The target is a thiol-disulfide oxidoreductase DCC family protein from an unclassified Shimia.

Target sequence: MSDETRVLFNADCPICNAEICHYRAYTKARGLNVAYDDLNSDALSDWKIDPETAARRLHVVKEGKLYVGVAAFVALWSEMPRYRWMAKIVRLPGIWQLSNGVYERILAPWLYRKHLKRSRKA

Starting minibinder sequence: DPPSLVFSTAGVFAVAAAAALAFLLLRAARGASPRTARRLRRFARRIRDATRDFLDRAPDMSSDELFDLQFEFPERIGEIVEEEEEEEEEQ

The two are predicted to dock like this:
Amino acid sequence: MSDETRVLFNADCPICNAEICHYRAYTKARGLNVAYDDLNSDALSDWKIDPETAARRLHVVKEGKLYVGVAAFVALWSEMPRYRWMAKIVRLPGIWQLSNGVYERILAPWLYRKHLKRSRKA
Amino acid sequence: DPPSLVFSTAGVFAVAAAAALAFLLLRAARGASPRTARRLRRFARRIRDATRDFLDRAPDMSSDELFDLQFEFPERIGEIVEEEEEEEEEQ
């Protein structure tokens, strides 16, 4: 269990769900030790993160460390041979800062605003 | 309304990362032996050609088709990387 990589994602976000489901199928087919938790399920309680924080960005726990945002994607991509090249490139100086800027200022807020709209219809 | 195209995180970053990889390969080729430089330039061309193919096909696709292609592209680049690493080990 301590060697397991865990991913907390938003299954109610169609884009997020489709992407993470693709990775889940990939990692399962290869026997990789990665587990996936939906923030909209009871599994969220184990993460000790409030629902709004969990909905803002991807969260990954790997080797006992919590990774958030782009770092979470890098941690997950590093587990998958066909995506490892991307993890390596994104870590490079300059590229790292740009990737975090794009994700934190554009992608994450846009997806979070869509999440809020869906939540308010209920 | 948001753009009609649906992009995953992998799709958004994959093109930029592939461009960066190709750039780094070409930069490394400048300082390499003629033999190594030829291999690195071929590697960069394979990355460029795969990226061009993705970008040329994307405008003609529906949103569902484009979403699936966003995973095929970074996986194709990963395949190229693995093949080039295997050839290097053989030399």
């Amino acid at each position: 269990m301590s060697d397991e990589t865990r991913v907390l994602f938003n299954a109610d976000c169609p884009i997020c769900n489709a992407e993470i489901c693709h990775y889940r199928a990939y990692t399962k087919a290869r026997g990789l030790n990665v587990a996936y938790d939906d923030l909209n399920s009871d599994a969220l309680s184990d993460w000790k993160i409030d629902p709004e924080t969990a909905a803002r960005r991807l969260h990954v726990v790997k080797e006992g460390k919590l990774y958030v945002g782009v770092a979470a994607f890098v941690a997950l991509w590093s587990e998958m041979p066909r995506y490892r090249w991307m993890a390596k490139i994104v870590r490079l100086p300059g590229i790292w800062q740009l990737s975090n800027g794009v994700y934190e200022r554009i992608l994450a807020p846009w997806l979070y605003r869509k999440h809020l709209k869906r939540s308010r219809k209920a | 309304d948001p753009p009609s195209l649906v992009f995953s995180t992998a799709g958004v970053f994959a093109v930029a990362a592939a461009a960066a990889l190709a750039f780094l390969l070409l930069r490394a080729a400048r300082g390499a032996s003629p033999r190594t430089a030829r291999r690195l330039r071929r590697f960069a061309r394979r990355i460029r050609d795969a990226t061009r193919d993705f970008l040329d096909r994307a405008p003609d696709m529906s949103s569902d088709e484009l979403f699936d292609l966003q995973f095929e592209f970074p996986e194709r680049i990963g395949e190229i990387v693995e093949e080039e690493e295997e050839e290097e080990e053989e030399q």

All structures and outcomes here are computed predictions, not measurements, and real binding may differ.

## Step 1

The model predicts that changing binder phenylalanine 71 to alanine, glutamate 75 to leucine and glutamate 82 to proline greatly weakens the interface, so the starting design remains the parent sequence. Originally, Phe71 lies against target Glu19, His22 and Tyr23, Glu75 hydrogen-bonds to target His22 and Tyr83, and Glu82 forms a salt bridge with target Arg82. The variant cannot be placed reliably. It probably forfeits these interactions, and proline may also distort the third helix.

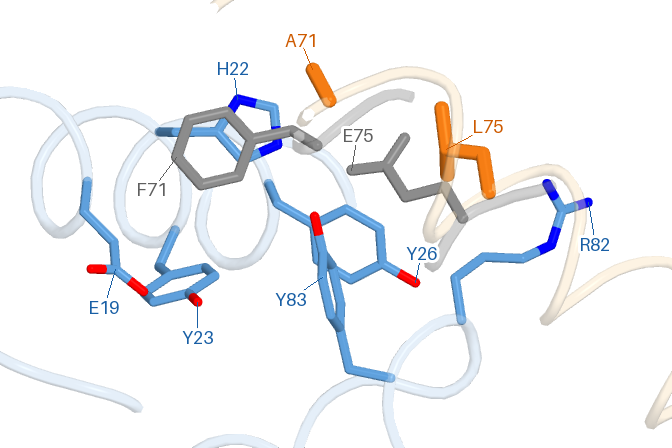
Glutamate 75 to leucine and phenylalanine 71 to alanine, overlaid on the parent pose (old side chains gray, new orange), with target His22, Tyr23 and Tyr83 in blue. These views use one predicted model apiece and draw its polar contacts as dashes; the description keeps to bonds found in a majority of the models.

## Step 2

The binder bearing alanine 14 to isoleucine, phenylalanine 67 to tryptophan and glutamate 79 to valine is expected to stick far less well than the parent sequence, and is discarded. No dependable complex emerges. Larger side chains might crowd target Trp85 and Met86 near Ala14, or target Ala18 beside Phe67, while valine may disturb the contact Glu79 made with target Arg82.

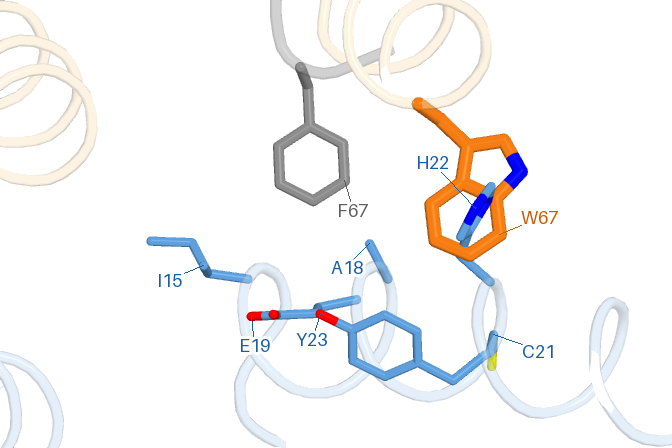
Phenylalanine 67 to tryptophan, overlaid on the parent pose, near target Ala18 and Glu19.

## Step 3

With leucine 5 to lysine and threonine 9 to valine, the variant is a better predicted binder and becomes the parent sequence. Val9 gives up threonine's side-chain hydrogen bond to target Glu19, but keeps the backbone bond and the packing against target Phe73 and Trp77. A methyl group plausibly suits these aromatic neighbors better than a hydroxyl. Position 5 makes no lasting contact, although lysine could contribute indirectly.

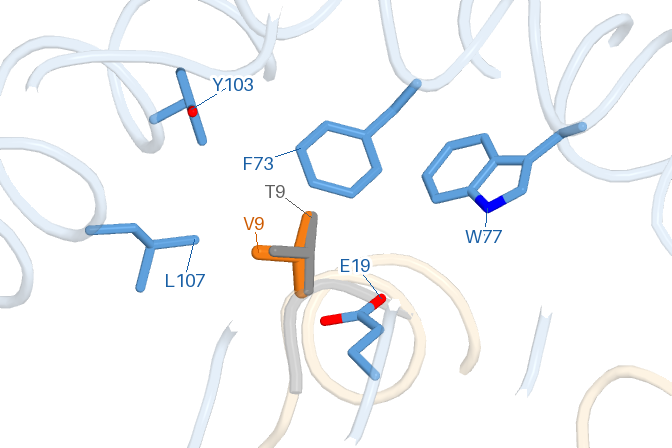
Threonine 9 to valine beside target Glu19, Phe73 and Trp77.

## Step 4

For valine 9 to threonine, isoleucine 77 to valine and glutamate 82 to aspartate, the prediction is that binding goes down, and none is kept. Thr9 loses contact with target Trp77, whereas Val77 still meets target Trp85 and Asp82 retains the salt bridge. This points tentatively to position 9.

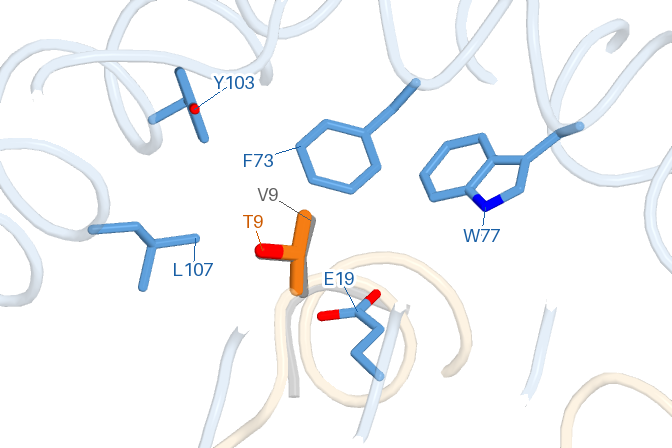
Valine 9 to threonine beside target Phe73 and Trp77.

## Step 5

With valine 9 to isoleucine, leucine 21 to glutamate, phenylalanine 67 to glutamine and glutamate 75 to histidine, modelled binding deteriorates sharply, and the parent sequence stands. The pose is too uncertain to assign a cause. Glutamate puts a charge where Leu21 touched hydrophobic target Ile89, and the hydrogen bonds of binder Glu75 are also at risk.

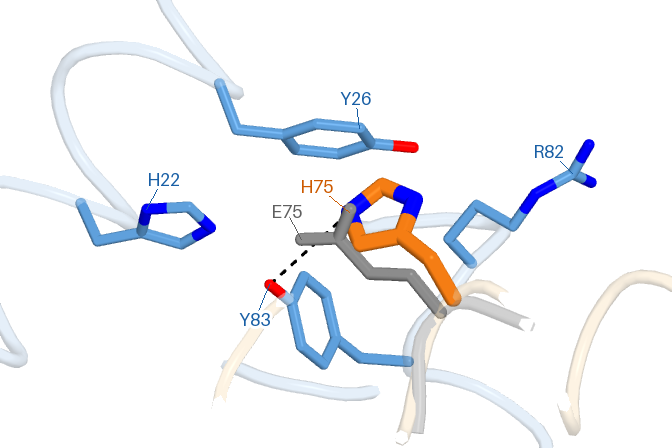
Glutamate 75 to histidine near target His22 and Tyr83.

## Step 6

Carrying alanine 14 to serine, glutamate 75 to alanine and isoleucine 77 to threonine, the binder is severely impaired in predicted binding and is set aside. Ala75 cannot hydrogen-bond to target His22 or Tyr83, and binder Glu82 loses its salt bridge too. Ser14 and Thr77 touch target Met86 and Trp85, respectively, but their hydroxyls may suit that nonpolar surface poorly.

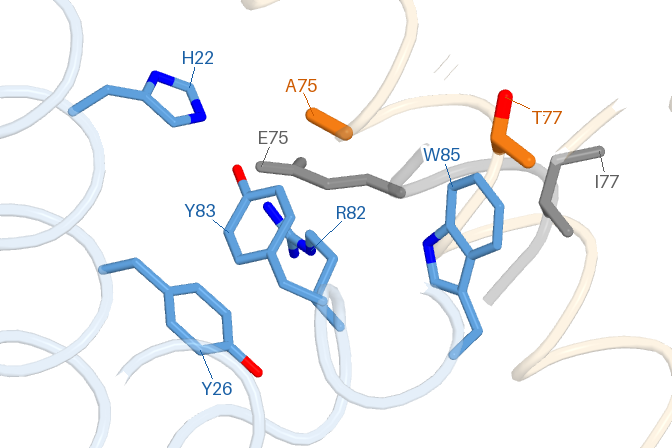
Glutamate 75 to alanine and isoleucine 77 to threonine, with target His22, Tyr83 and Trp85.

## Step 7

According to the model, valine 9 to leucine with glutamate 82 to valine greatly weakens the interface, so both are dropped. Though larger, Leu9 loses target Trp77, suggesting that shape matters alongside hydrophobicity. Uncharged Val82 only grazes target Arg82 and cannot form the salt bridge.

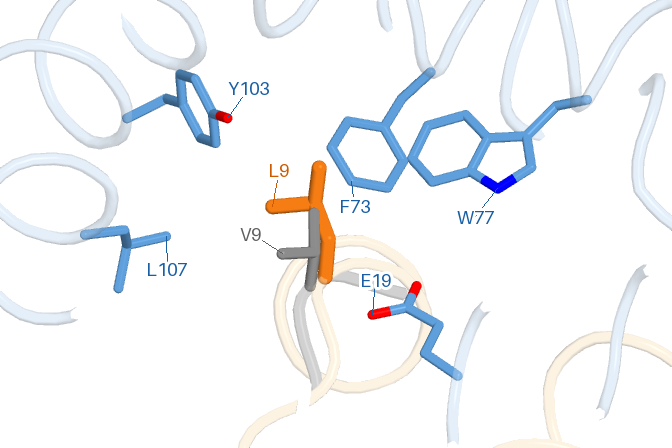
Valine 9 to leucine beside target Phe73 and Trp77.

## Step 8

The binder bearing phenylalanine 67 to histidine, proline 74 to valine and glutamate 75 to aspartate is predicted to hold the target far more weakly, and is rejected. His67 loses target Glu19, and Val74 lacks the backbone hydrogen bond to target Trp85. Asp75 bonds to target Tyr83 but no longer to His22, probably because it is shorter than glutamate.

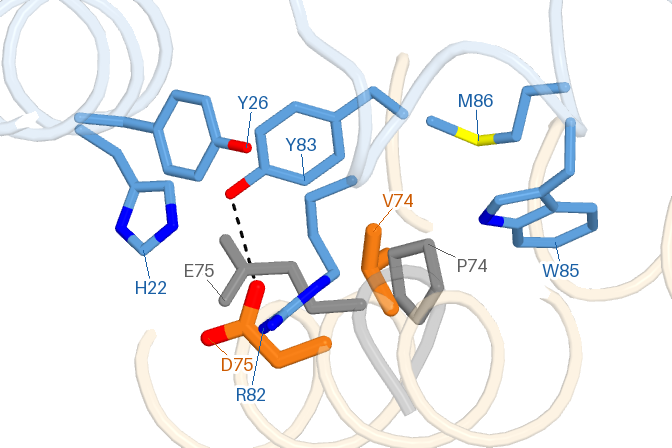
Proline 74 to valine and glutamate 75 to aspartate, with target His22, Tyr83 and Trp85.

## Step 9

Combining alanine 14 to glutamine, leucine 24 to methionine, phenylalanine 71 to leucine and glutamate 75 to aspartate gives a far worse predicted binder, which is not retained. No trustworthy pose is available. Removing the ring at position 71 while shortening position 75 could undermine the grip around target His22.

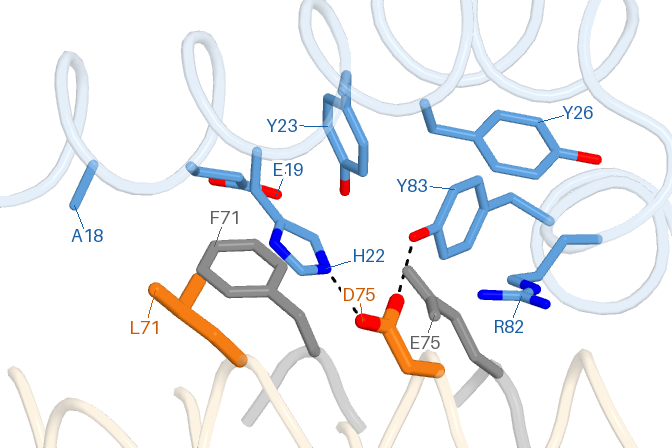
Glutamate 75 to aspartate and phenylalanine 71 to leucine, overlaid on the parent pose, near target His22, Tyr23 and Tyr83.

## Step 10

For leucine 26 to glutamate, alanine 28 to arginine and isoleucine 77 to valine, computed binding is up, and all three enter the parent sequence. The contacts do not explain the gain: positions 26 and 28 have no stable target partner, and Val77 meets target Trp85 as isoleucine did. Charged residues may simply suit the first helix away from the interface.

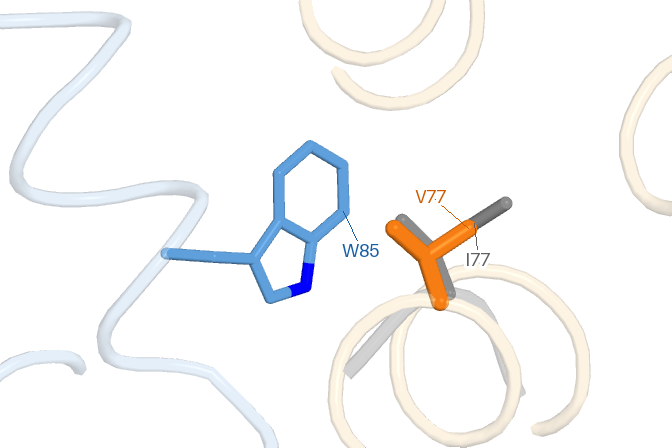
Isoleucine 77 to valine beside target Trp85.

## Step 11

With aspartate 1 to glycine, valine 6 to proline, phenylalanine 13 to leucine and alanine 16 to isoleucine, binding is expected to improve, giving a new parent sequence. Ile16 reaches target Leu98, which alanine did not, and Leu13 picks up target Trp77 while keeping Ser99 and Val102. Pro6 largely gives up valine's contacts and Val9 loses target Trp77, but binder Pro3 gains target Trp110, and Ala14 settles against target Trp85 and Met86. Broader hydrophobic packing is a plausible cause, though no substitution is tested alone.

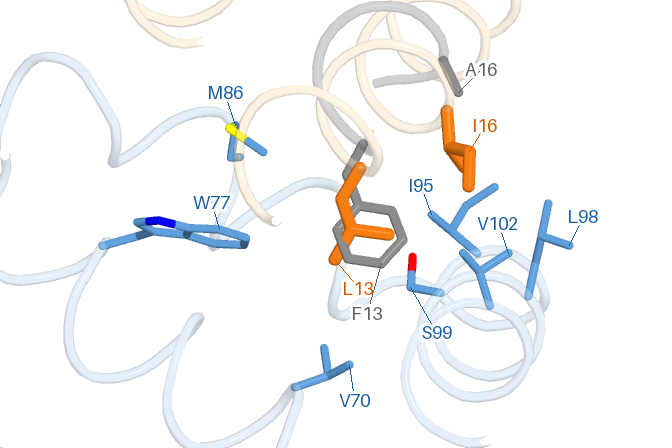
Phenylalanine 13 to leucine and alanine 16 to isoleucine, with target Trp77, Leu98 and Val102.

## Step 12

Carrying proline 74 to valine and glutamate 84 to phenylalanine, the binder is impaired in modelled binding, and neither is kept. Val74 adds packing against target Trp85 and Met86, but binder Ala14 loses those same partners, suggesting competition for one surface. Phe84 adds a hydrophobic ring that finds no steady target contact.

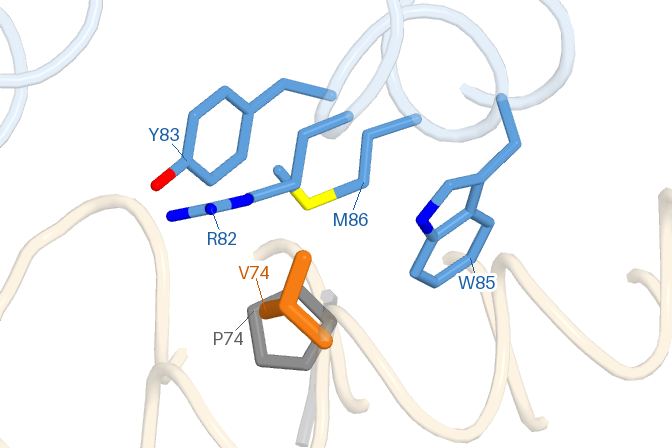
Proline 74 to valine beside target Tyr83, Trp85 and Met86.

## Step 13

The model indicates that valine 9 to threonine, proline 74 to valine and glutamate 82 to aspartate together weaken the interface, leaving the parent sequence in place. Thr9 keeps valine's contacts and Val74 adds target Met86, but this time Asp82 misses target Arg82. The binder's N-terminal loop also loses contacts with target Leu107 and Trp110. Either loss could contribute.

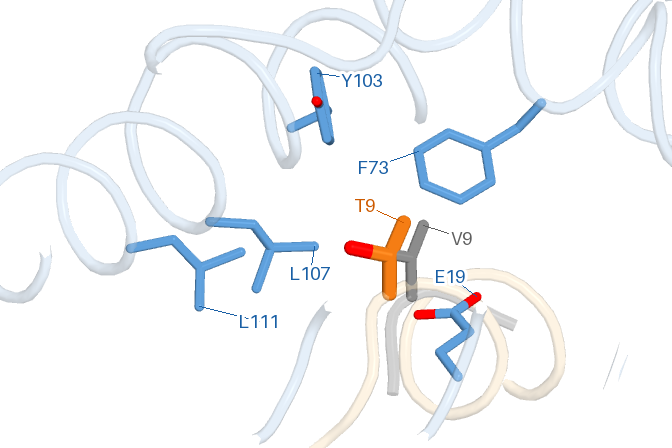
Valine 9 to threonine beside target Glu19, Phe73 and Tyr103.

## Step 14

The binder bearing alanine 10 to methionine, phenylalanine 67 to valine and glutamate 75 to phenylalanine is predicted to stick less well, and is discarded. Met10 adds packing against target Glu19, Tyr23 and Tyr83, and Val67 shifts from target Ala18 to Ile15. Phe75 rests against target Tyr26 and Arg82 but cannot make glutamate's hydrogen bonds, a loss the new packing apparently fails to offset.

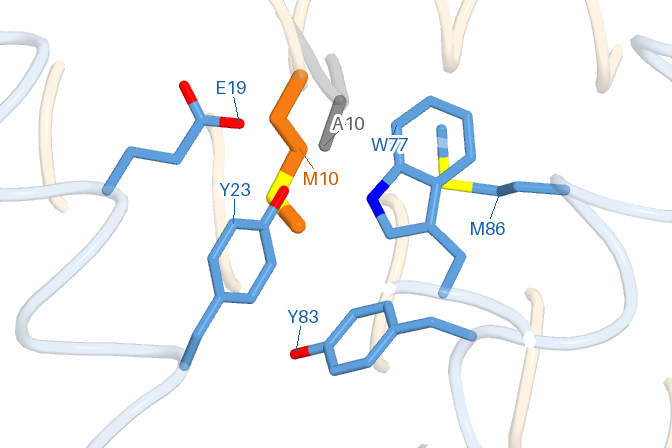
Alanine 10 to methionine near target Glu19, Tyr23 and Tyr83.

## Step 15

The variant with proline 3 to glycine, alanine 10 to valine, valine 12 to lysine and glutamate 82 to valine is a worse predicted binder and is dropped. Val10 gains packing, including against target Trp77 and Met86. The likely costs are that Gly3 loses target Trp110, Lys12 brings a charge near target Leu107, and Val82 abolishes the salt bridge.

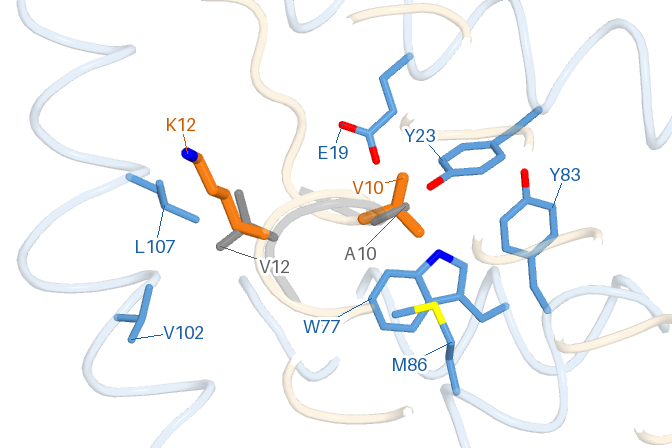
Alanine 10 to valine and valine 12 to lysine, with target Trp77, Met86 and Leu107.

## Step 16

With serine 8 to arginine and alanine 20 to isoleucine, predicted binding deteriorates greatly, and both are rejected. In the parent sequence, Ser8 sits against target Glu19 and Ala20 against target Ile95. Bulkier residues may not fit, but without a reliable pose this remains conjecture.

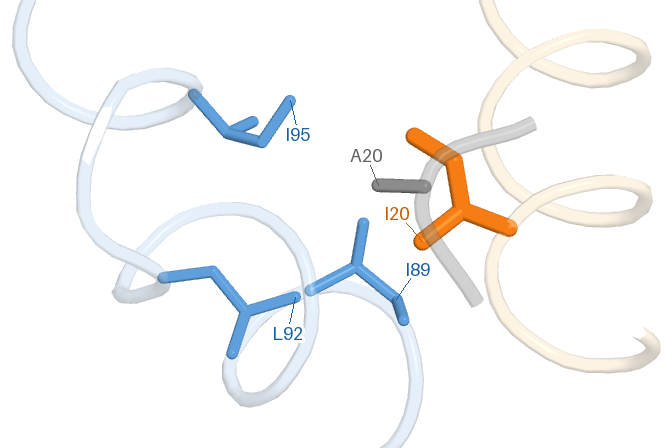
Alanine 20 to isoleucine near target Ile89, Leu92 and Ile95.

## The resulting design

The best design combines steps 3, 10 and 11, and its predicted binding is far better than that of the starting design.

Final sequence: GPPSKPFSVAGVLAVIAAAALAFLLERRARGASPRTARRLRRFARRIRDATRDFLDRAPDMSSDELFDLQFEFPERVGEIVEEEEEEEEEQ

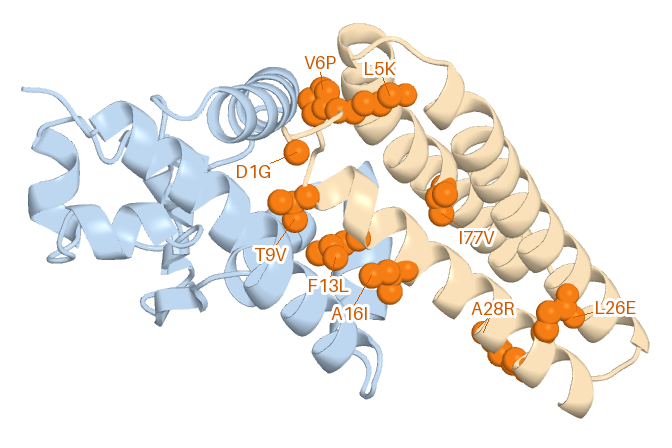
The final complex, with the target pale blue, the binder pale orange and the substituted side chains as orange spheres.

## What the target favors

Because substitutions come in groups, preferences at single positions are inferences. Along the binder's first helix, the predictions favor aliphatic side chains: Val9 against target Phe73 and Tyr103, Val12 against target Leu107, Leu13 against target Trp77, Ile16 against target Leu98 and Leu21 against target Ile89. They favor small residues at binder positions 8, 10, 14 and 20, with the backbone of 9 and 10 hydrogen-bonded to target Glu19. In the preceding loop, Pro3 and Phe7 cover target Trp110.

On the third helix, the predictions favor phenylalanine at 67 and 71, proline at 74 and a nonpolar residue at 77 beside target Trp85. Glutamate is preferred at 75, reaching target His22 and Tyr83, and at 82, pairing with target Arg82. Designs are expected to fare best if they avoid shortening or neutralizing these glutamates, enlarging the small interface residues, or placing charges against the target's hydrophobic surface.